# Fitting a minibinder to a surface of charges and glycines

How does a protein grip a surface where charged side chains surround glycines, which offer nothing but backbone? Water competes for every polar group, and burying a charge without a partner is costly. This was the problem posed by a site on our target, an FMN-binding domain-containing protein from unclassified Flavobacteriales.

The target sequence: MDKTLADLWQGKTITKKPINLSIENKKKLSFPLKNETFYQLIINTKTSAYLVLSKGKGKMNFFDYMIVYNLDLSILKVKLLVYREEYGGEIGSDRWLKQFTGKSNPNQMKFGNDIQNISGATISAQSINEDIIKVTKQLIELKEKGII

The starting minibinder, 91 residues long: DLKKARKKAKKFIKKNKDLFSYTKIVEIDGDAVVYMTAKDEKTGEPEGGFIFALNKKGKLVEYNSLDYPDDSPEYKKFKKSLKLFKKLVNQ

The two are predicted to dock like this:
Amino acid sequence: MDKTLADLWQGKTITKKPINLSIENKKKLSFPLKNETFYQLIINTKTSAYLVLSKGKGKMNFFDYMIVYNLDLSILKVKLLVYREEYGGEIGSDRWLKQFTGKSNPNQMKFGNDIQNISGATISAQSINEDIIKVTKQLIELKEKGII
Amino acid sequence: DLKKARKKAKKFIKKNKDLFSYTKIVEIDGDAVVYMTAKDEKTGEPEGGFIFALNKKGKLVEYNSLDYPDDSPEYKKFKKSLKLFKKLVNQ
């Protein structure tokens, strides 16, 4: 996680500020929050991005990943953090994950159409794609409702 | 073509075969991507792994650790092997 952030903002001070969601604000979302942790990223002294820690489900086990969003909610970076089973970890390739970079509209992340599969990793690839869509929708709602 | 990159990746995998329970080389976006799963020494079960990518020239262009903190023995062992591999491929 920290190496990925340092590579995005080389030579800058990076602070992760937790976004504390009240019970009232959580009730406003179309999706329940289960596995997600939200942060504001402060680069030097300026809020510059959002960071979300989330999970997907492989064939057998959960995996952990992170998403960095620009303030306009376009995806800046997706990174696989922890993978807990033998098959399907190819989704951790930055070559594959960069397909999400620059996307901001969940309707433009359709698996098999907008986002190409990796042979032999379909379950995990579809799972992370679906979770990225979910998180993007959650952030859009939070921003539209003035919570972020 | 990725013949050079795949050959270098196979050499790295062979040199480090005792570290990994599963390895796979796939082509993604014109690069050779290597995925490798480590084993838990106590249980023998797969736990985490590593990913790296070689371009057409066989140069290492990216890597990721999937379950090892920077201070783990497995990460240190992989990082040492990768450092030697980087040196060899740049000769």

Every structure and binding outcome here was computed, and none was measured in an experiment.

The binder approached with four strands. Its Lys24 paired with target Glu90, its Asp31 and Glu62 with target Arg95, and its Tyr35 and Ile51 covered target Gly89 and Gly92, respectively. Each design was made from, and compared with, the best one so far, which we will call the reference.

## L66F

The computed result for L66F was tighter binding. On the binder's fourth strand, Leu66 had rested against target Leu80 and Tyr83. Phenylalanine kept both and also reached target Gly89 and Gly92, probably because a broad, flat ring can lie close to exposed backbone. Next door, binder Asp67 gained a backbone hydrogen bond with target Leu81. This design became the reference.

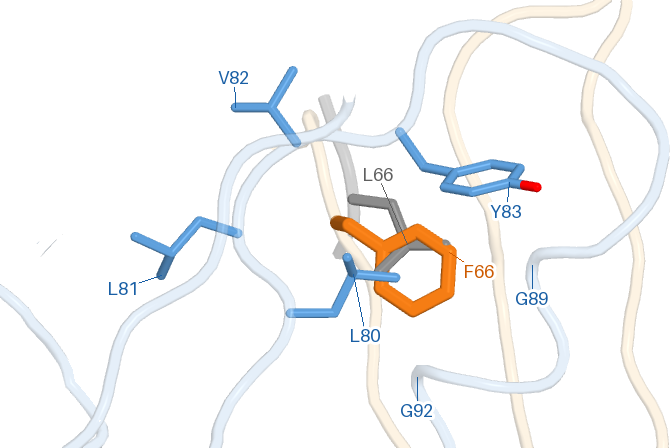
L66F near target Leu80, Tyr83, Gly89 and Gly92, with the old side chain gray, the new one orange and the target's residues blue. These views use one predicted model apiece and draw its polar contacts as dashes; some don't hold up in repeat predictions, and the text doesn't count them.

## Y35H + F66V

Y35H + F66V was expected to bind more weakly than the reference. On the binder's second strand, histidine still covered target Gly89 and Glu90 but lost the tyrosine's hydrogen bond to the backbone of target Glu86. The small valine retained only target Leu80. Either loss could have mattered, and neither mutation was kept.

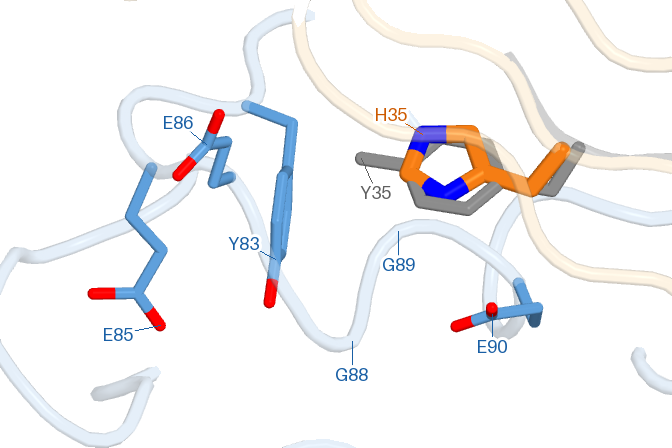
Y35H beside target Glu86, Gly89 and Glu90.

## Y35H

Predicted binding with Y35H alone trailed that of the reference. The bond to the backbone of target Glu86 vanished again, along with the salt bridge from binder Lys24 to target Glu90. Histidine can donate a hydrogen bond, but it presumably fell short of where the tyrosine hydroxyl had reached.

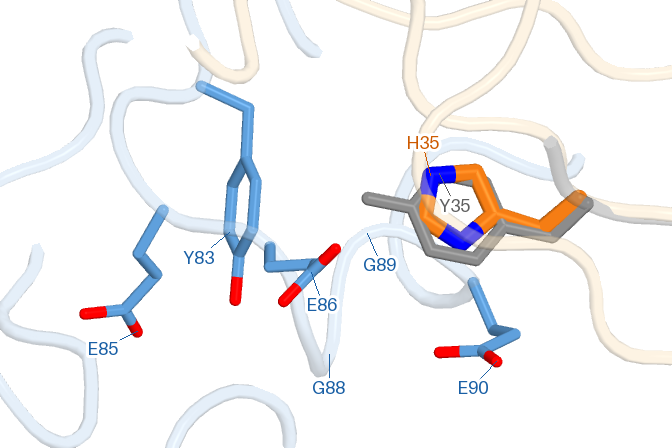
Y35H with target Tyr83, Glu86, Gly89 and Glu90.

## D31H

Under D31H, the modelled interaction was strongly disfavoured. Asp31, on the binder's second strand, had formed a salt bridge with target Arg95. With a mostly neutral histidine there, the binder could no longer be placed reliably. Since nothing else was mutated, that charge pair appeared to be an anchor.

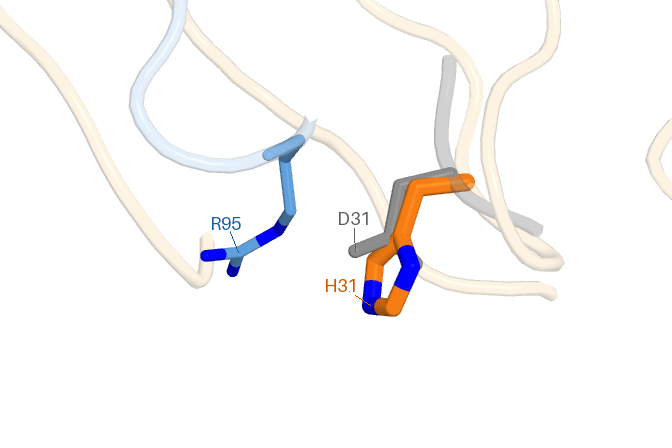
D31H near target Arg95, with the variant laid onto the earlier design's pose.

## Y22M + D29E + D31M

Y22M + D29E + D31M made the predicted binding far worse. In the reference, the binder's first-strand Tyr22 lay against target Glu86 and Tyr87, its loop residue Asp29 paired with target Lys98, and its Asp31 with target Arg95. No trustworthy complex emerged for the variant. Removing the Asp31 charge was a likely cause, though the lost ring and the longer acid may have contributed.

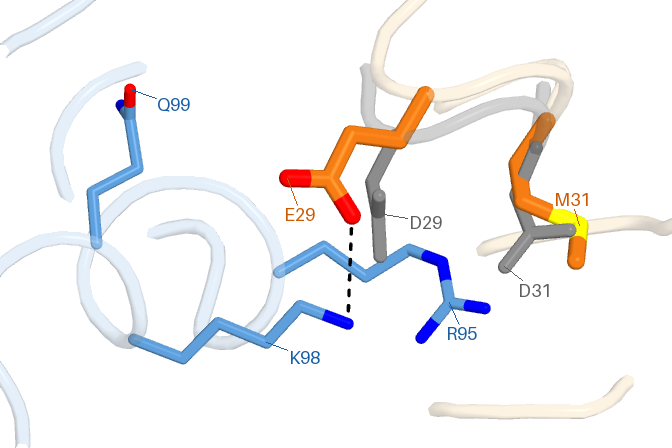
D29E and D31M with target Arg95, Lys98 and Gln99.

## K24R + Y35F + Y75F

For K24R + Y35F + Y75F, the calculation gave much weaker binding. On the binder's first strand, arginine preserved the lysine's links to target Glu90 and the backbone of target Ser119. Binder Phe35 kept its packing but had no hydroxyl for the backbone of target Glu86, which bonded to binder Thr37 instead. Position 75, in the binder's second helix, lost a glancing contact with target Lys3. The missing Tyr35 hydroxyl was a plausible culprit, although this design did not isolate it.

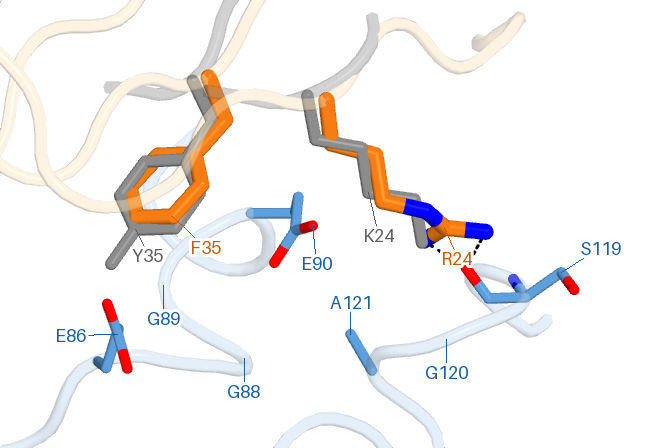
Y35F and K24R among target Glu86, Gly89, Glu90 and Ser119.

## Y22W + E62D + D67Y

Y22W + E62D + D67Y was expected to bind far more weakly than the reference. Glu62, on the binder's fourth strand, had hydrogen-bonded to the backbone of target Asp94 and paired with target Arg95. Aspartate offered the same charge with less reach. Meanwhile, bulkier side chains replaced binder Tyr22, beside target Tyr87, and binder Asp67, beside target Val82. The variant's placement was too uncertain to tell these effects apart.

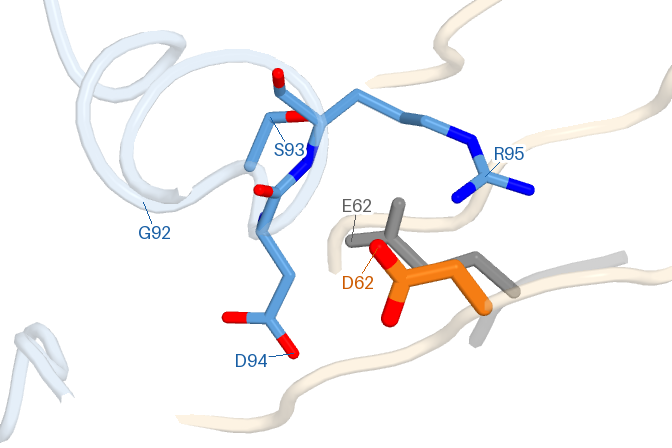
E62D beside target Gly92, Ser93, Asp94 and Arg95.

## I28E + N64T + F66H

Modelled binding by I28E + N64T + F66H fell behind the reference. Ile28, on the binder's first strand, had nestled against target Arg95, Trp96 and Ile118. Glutamate gave up that packing, leaving a hydrogen bond from its backbone to the arginine. Binder His66 lost both target glycines, and the links from binder Asp29 to target Lys98 and binder Tyr35 to target Glu86 disappeared. New hydrogen bonds, including those from binder Thr64 to target Lys79 and Asp94, apparently could not compensate.

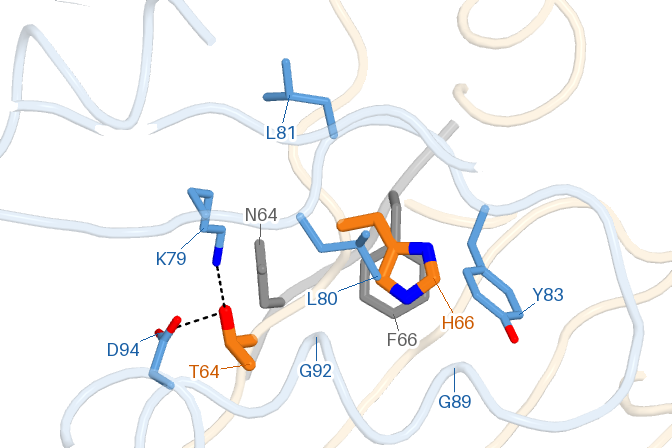
F66H and N64T with target Lys79, Leu80, Tyr83 and Asp94.

## I51V + E62L

With I51V + E62L, association was predicted to be heavily disfavoured. Valine trimmed the binder's third-strand contact residue over target Gly92 and Ser93, while leucine removed the carboxylate facing target Arg95 and the Asp94 backbone. No dependable arrangement remained. Leucine's inability to satisfy those polar groups offered one explanation, and looser packing another.

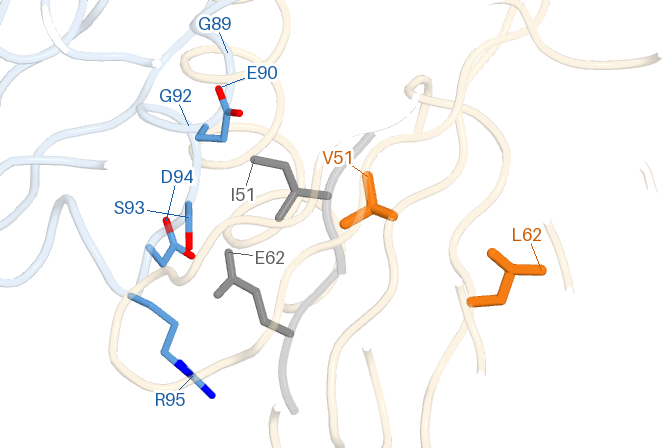
E62L and I51V near target Gly92, Ser93, Asp94 and Arg95, with the variant laid onto the earlier design's pose.

## S21N + D31Y

S21N + D31Y made for a much poorer predicted binder. Binder Ser21 had only grazed target Glu86, whereas binder Asp31 had held target Arg95, and the variant's position was left unresolved. An aromatic ring can stack against arginine, but here it seemed no substitute for a negative charge.

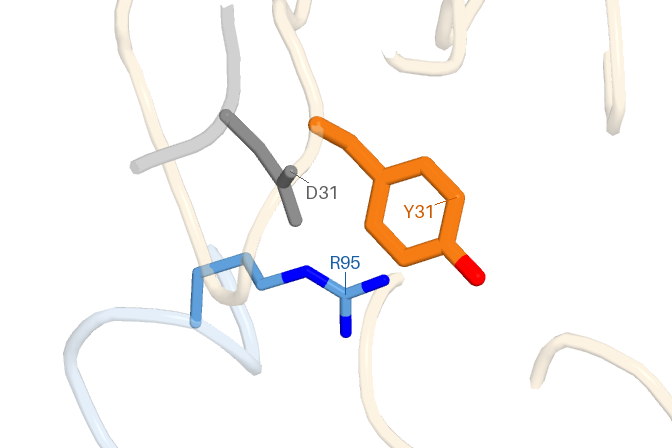
D31Y beside target Arg95, with the variant superimposed on the earlier design's pose.

## Y35S + P46K + V61Y

Far weaker binding was computed for Y35S + P46K + V61Y. Serine removed the binder's ring over target Gly89 and Glu90, flexible lysine replaced a loop proline against target Glu86, and tyrosine enlarged a fourth-strand residue touching target Arg95. There was no reliable complex from which to read new contacts, but the result fitted the earlier losses of Tyr35.

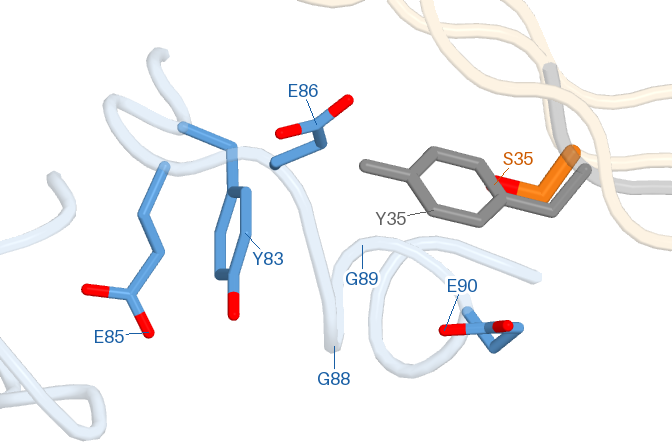
Y35S with target Glu86, Gly89 and Glu90.

## D18E + K24R

D18E + K24R was expected to bind more tightly than the reference. Position 18, in the binder's first helix, made no lasting target contact before or after. Binder Arg24 kept the salt bridge to target Glu90 and the hydrogen bond to the backbone of target Ser119, while binder Asp67 traded its bond with target Leu81 for contacts with target Met1.

Arginine's broad guanidinium group may have served two partners more comfortably, but the contacts did not settle the cause. The result also suggested that arginine was not the main trouble in K24R + Y35F + Y75F. Both mutations joined L66F in the reference.

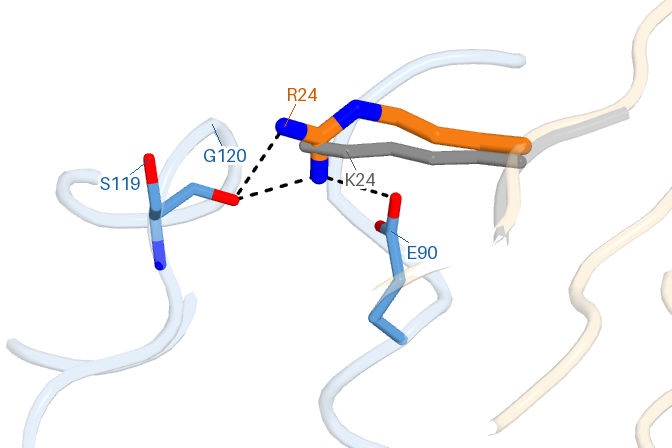
K24R beside target Glu90, Ser119 and Gly120.

## D29E + D31V

Predicted binding by D29E + D31V lagged far behind the new reference. The binder's two aspartates had paired with target Lys98 and Arg95, and without them its docking became uncertain. Glutamate conserved a charge while valine erased one, so suspicion again fell on position 31.

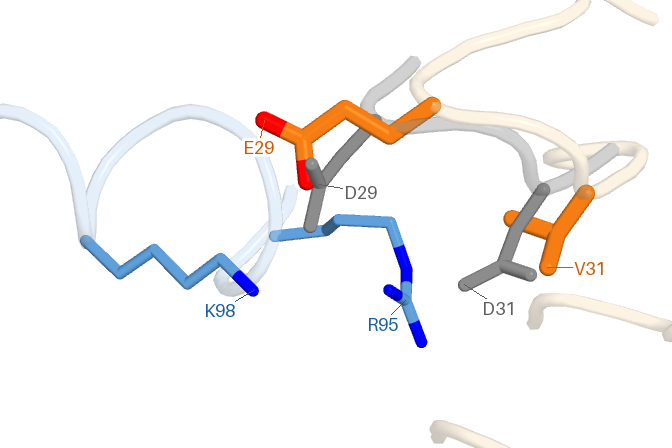
D29E and D31V with target Arg95 and Lys98.

## I28H + V33I

Under I28H + V33I, the computed interaction was sharply disfavoured. Binder His28 still met target Arg95 and Trp96 but lost Ile118. On the second strand, binder Ile33 merely brushed target Ser93 and Arg95, as valine had. The bond from binder Arg24 to target Ser119 and the salt bridge from binder Asp29 to target Lys98 also broke. Perhaps a polar ring fitted this largely nonpolar patch badly and unsettled its neighbours.

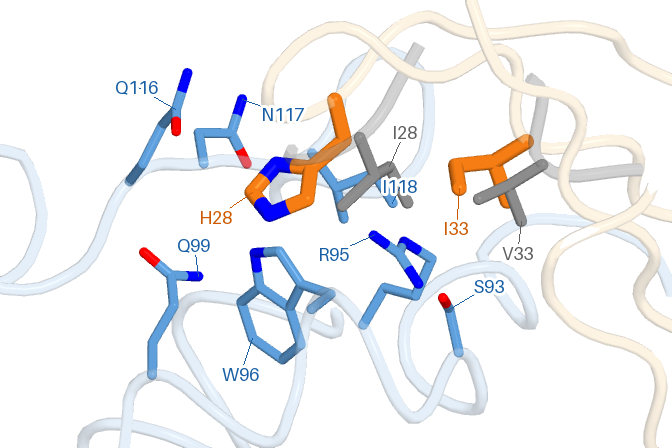
I28H and V33I among target Ser93, Arg95, Trp96 and Ile118.

## I13L + Y63E + D67N

I13L + Y63E + D67N made the predicted binding better. Binder positions 13, in the first helix, and 63, on the fourth strand, had no persistent target contacts in either form. In the binder's loop, Asp67 had engaged target Met1, Lys3, Thr4, Lys79 and Leu80. Asn67 instead paired backbones with target Leu81, rested on Val82 and hydrogen-bonded to the backbone of Tyr83, taking over the first two contacts from binder Tyr68. Binder Asn64 also gained bonds to target Lys79 and the Gly92 backbone.

An amide can donate a hydrogen bond where a carboxylate cannot, which may have suited this strand edge, though the other mutations could have helped indirectly. All three were carried forward.

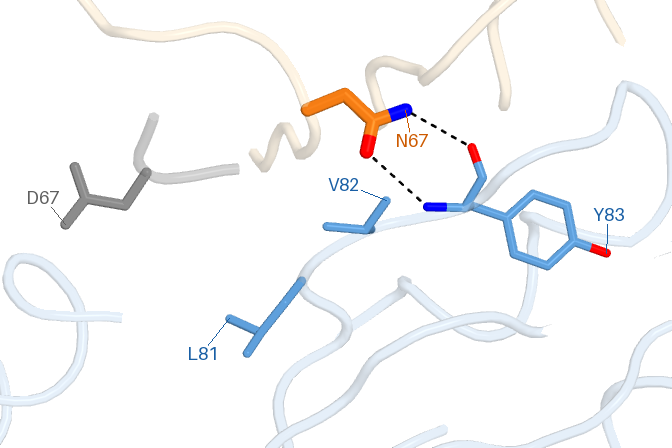
D67N with target Leu81, Val82 and Tyr83, the old binder laid onto the new pose.

## I28V + D70Y

The calculation for I28V + D70Y returned weaker binding. Binder Val28 still touched target Arg95, Trp96 and Ile118, and binder loop position 70 lost only a faint contact with target Lys3. Binder Asn64 switched a hydrogen bond from target Gly92 to Asp94. Valine may have filled its space less well, but the contacts gave no clear explanation.

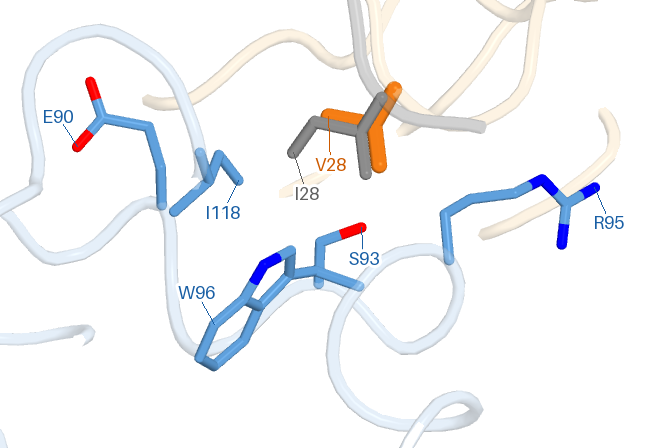
I28V against target Arg95, Trp96 and Ile118.

## A53D + E62T + N67F

A53D + E62T + N67F was expected to hold the target far more weakly. Binder Glu62 had hydrogen-bonded to target Ser93 and the backbone of Asp94 and Arg95, at the start of a helix, where exposed amides welcome a carboxylate. Threonine scarcely reached it. Asp53, on the binder's third strand, took over those bonds, yet binder Asp31 lost its salt bridge to target Arg95. Binder Phe67 kept only the packing against target Val82. Relocating the acid evidently did not suffice in this combination.

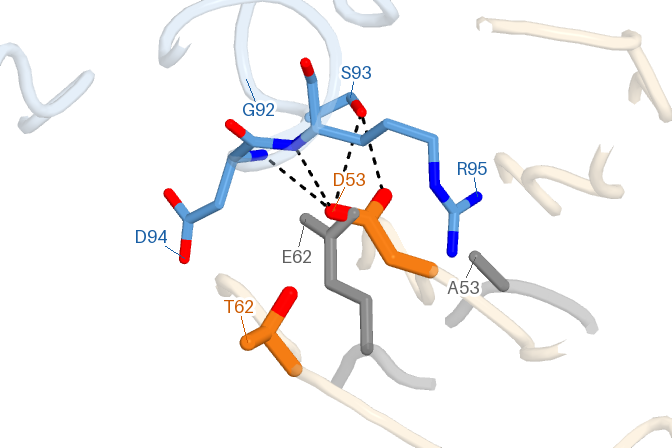
E62T and A53D beside target Ser93, Asp94 and Arg95.

## Y35H + F66H

Modelled binding by Y35H + F66H fell short of the reference. Binder His35 once more missed the backbone of target Glu86. Binder His66 touched target Leu80 and Tyr83, just as phenylalanine did in this reference, so the lost hydrogen bond was the more visible explanation.

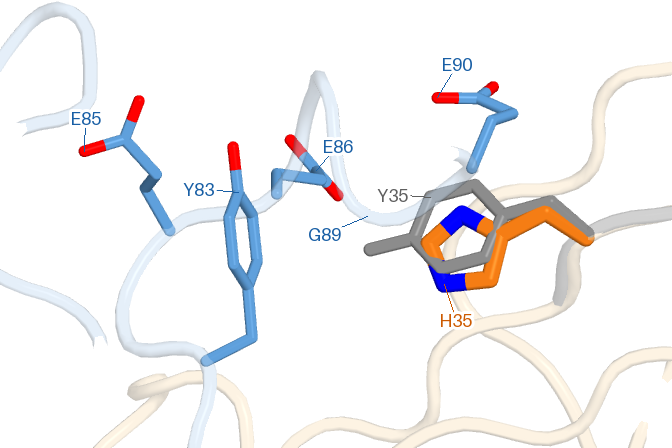
Y35H near target Glu85, Glu86, Gly89 and Glu90.

## What this target wants from a binder

The best design overall carried I13L + D18E + K24R + Y63E + L66F + D67N. Its interface was modelled with confidence, and its predicted binding was far better than the starting design's.

Its sequence: DLKKARKKAKKFLKKNKELFSYTRIVEIDGDAVVYMTAKDEKTGEPEGGFIFALNKKGKLVEENSFNYPDDSPEYKKFKKSLKLFKKLVNQ

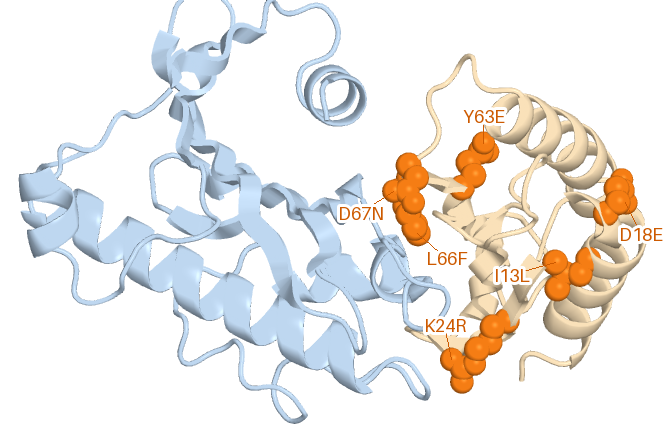
The whole final complex, with the target pale blue, the binder pale orange and the side chains that differ from the start as orange spheres.

The predictions favoured two acids on the binder: Asp31 to pair with target Arg95, and Glu62 to meet the start of the target helix at Ser93 to Arg95. They favoured binder Tyr35, with a ring for target Gly89 and Glu90 and a hydroxyl for the Glu86 backbone. Nonpolar packing came from binder Phe66 on target Leu80 and Tyr83, and binder Ile28 on target Trp96 and Ile118. Binder Arg24, facing target Glu90, and Asn67, along target Leu81 to Tyr83, were also favoured, although both arrived with other mutations.

The clearest things to avoid were removing the charge at binder position 31 and replacing the tyrosine at 35. Designs that altered Glu62, or put smaller or more polar residues at 28 or 66, also fared worse, always in combinations. Overall, the predictions favoured polar side chains with the reach to meet the target's charges and exposed backbone, flanked by close nonpolar packing.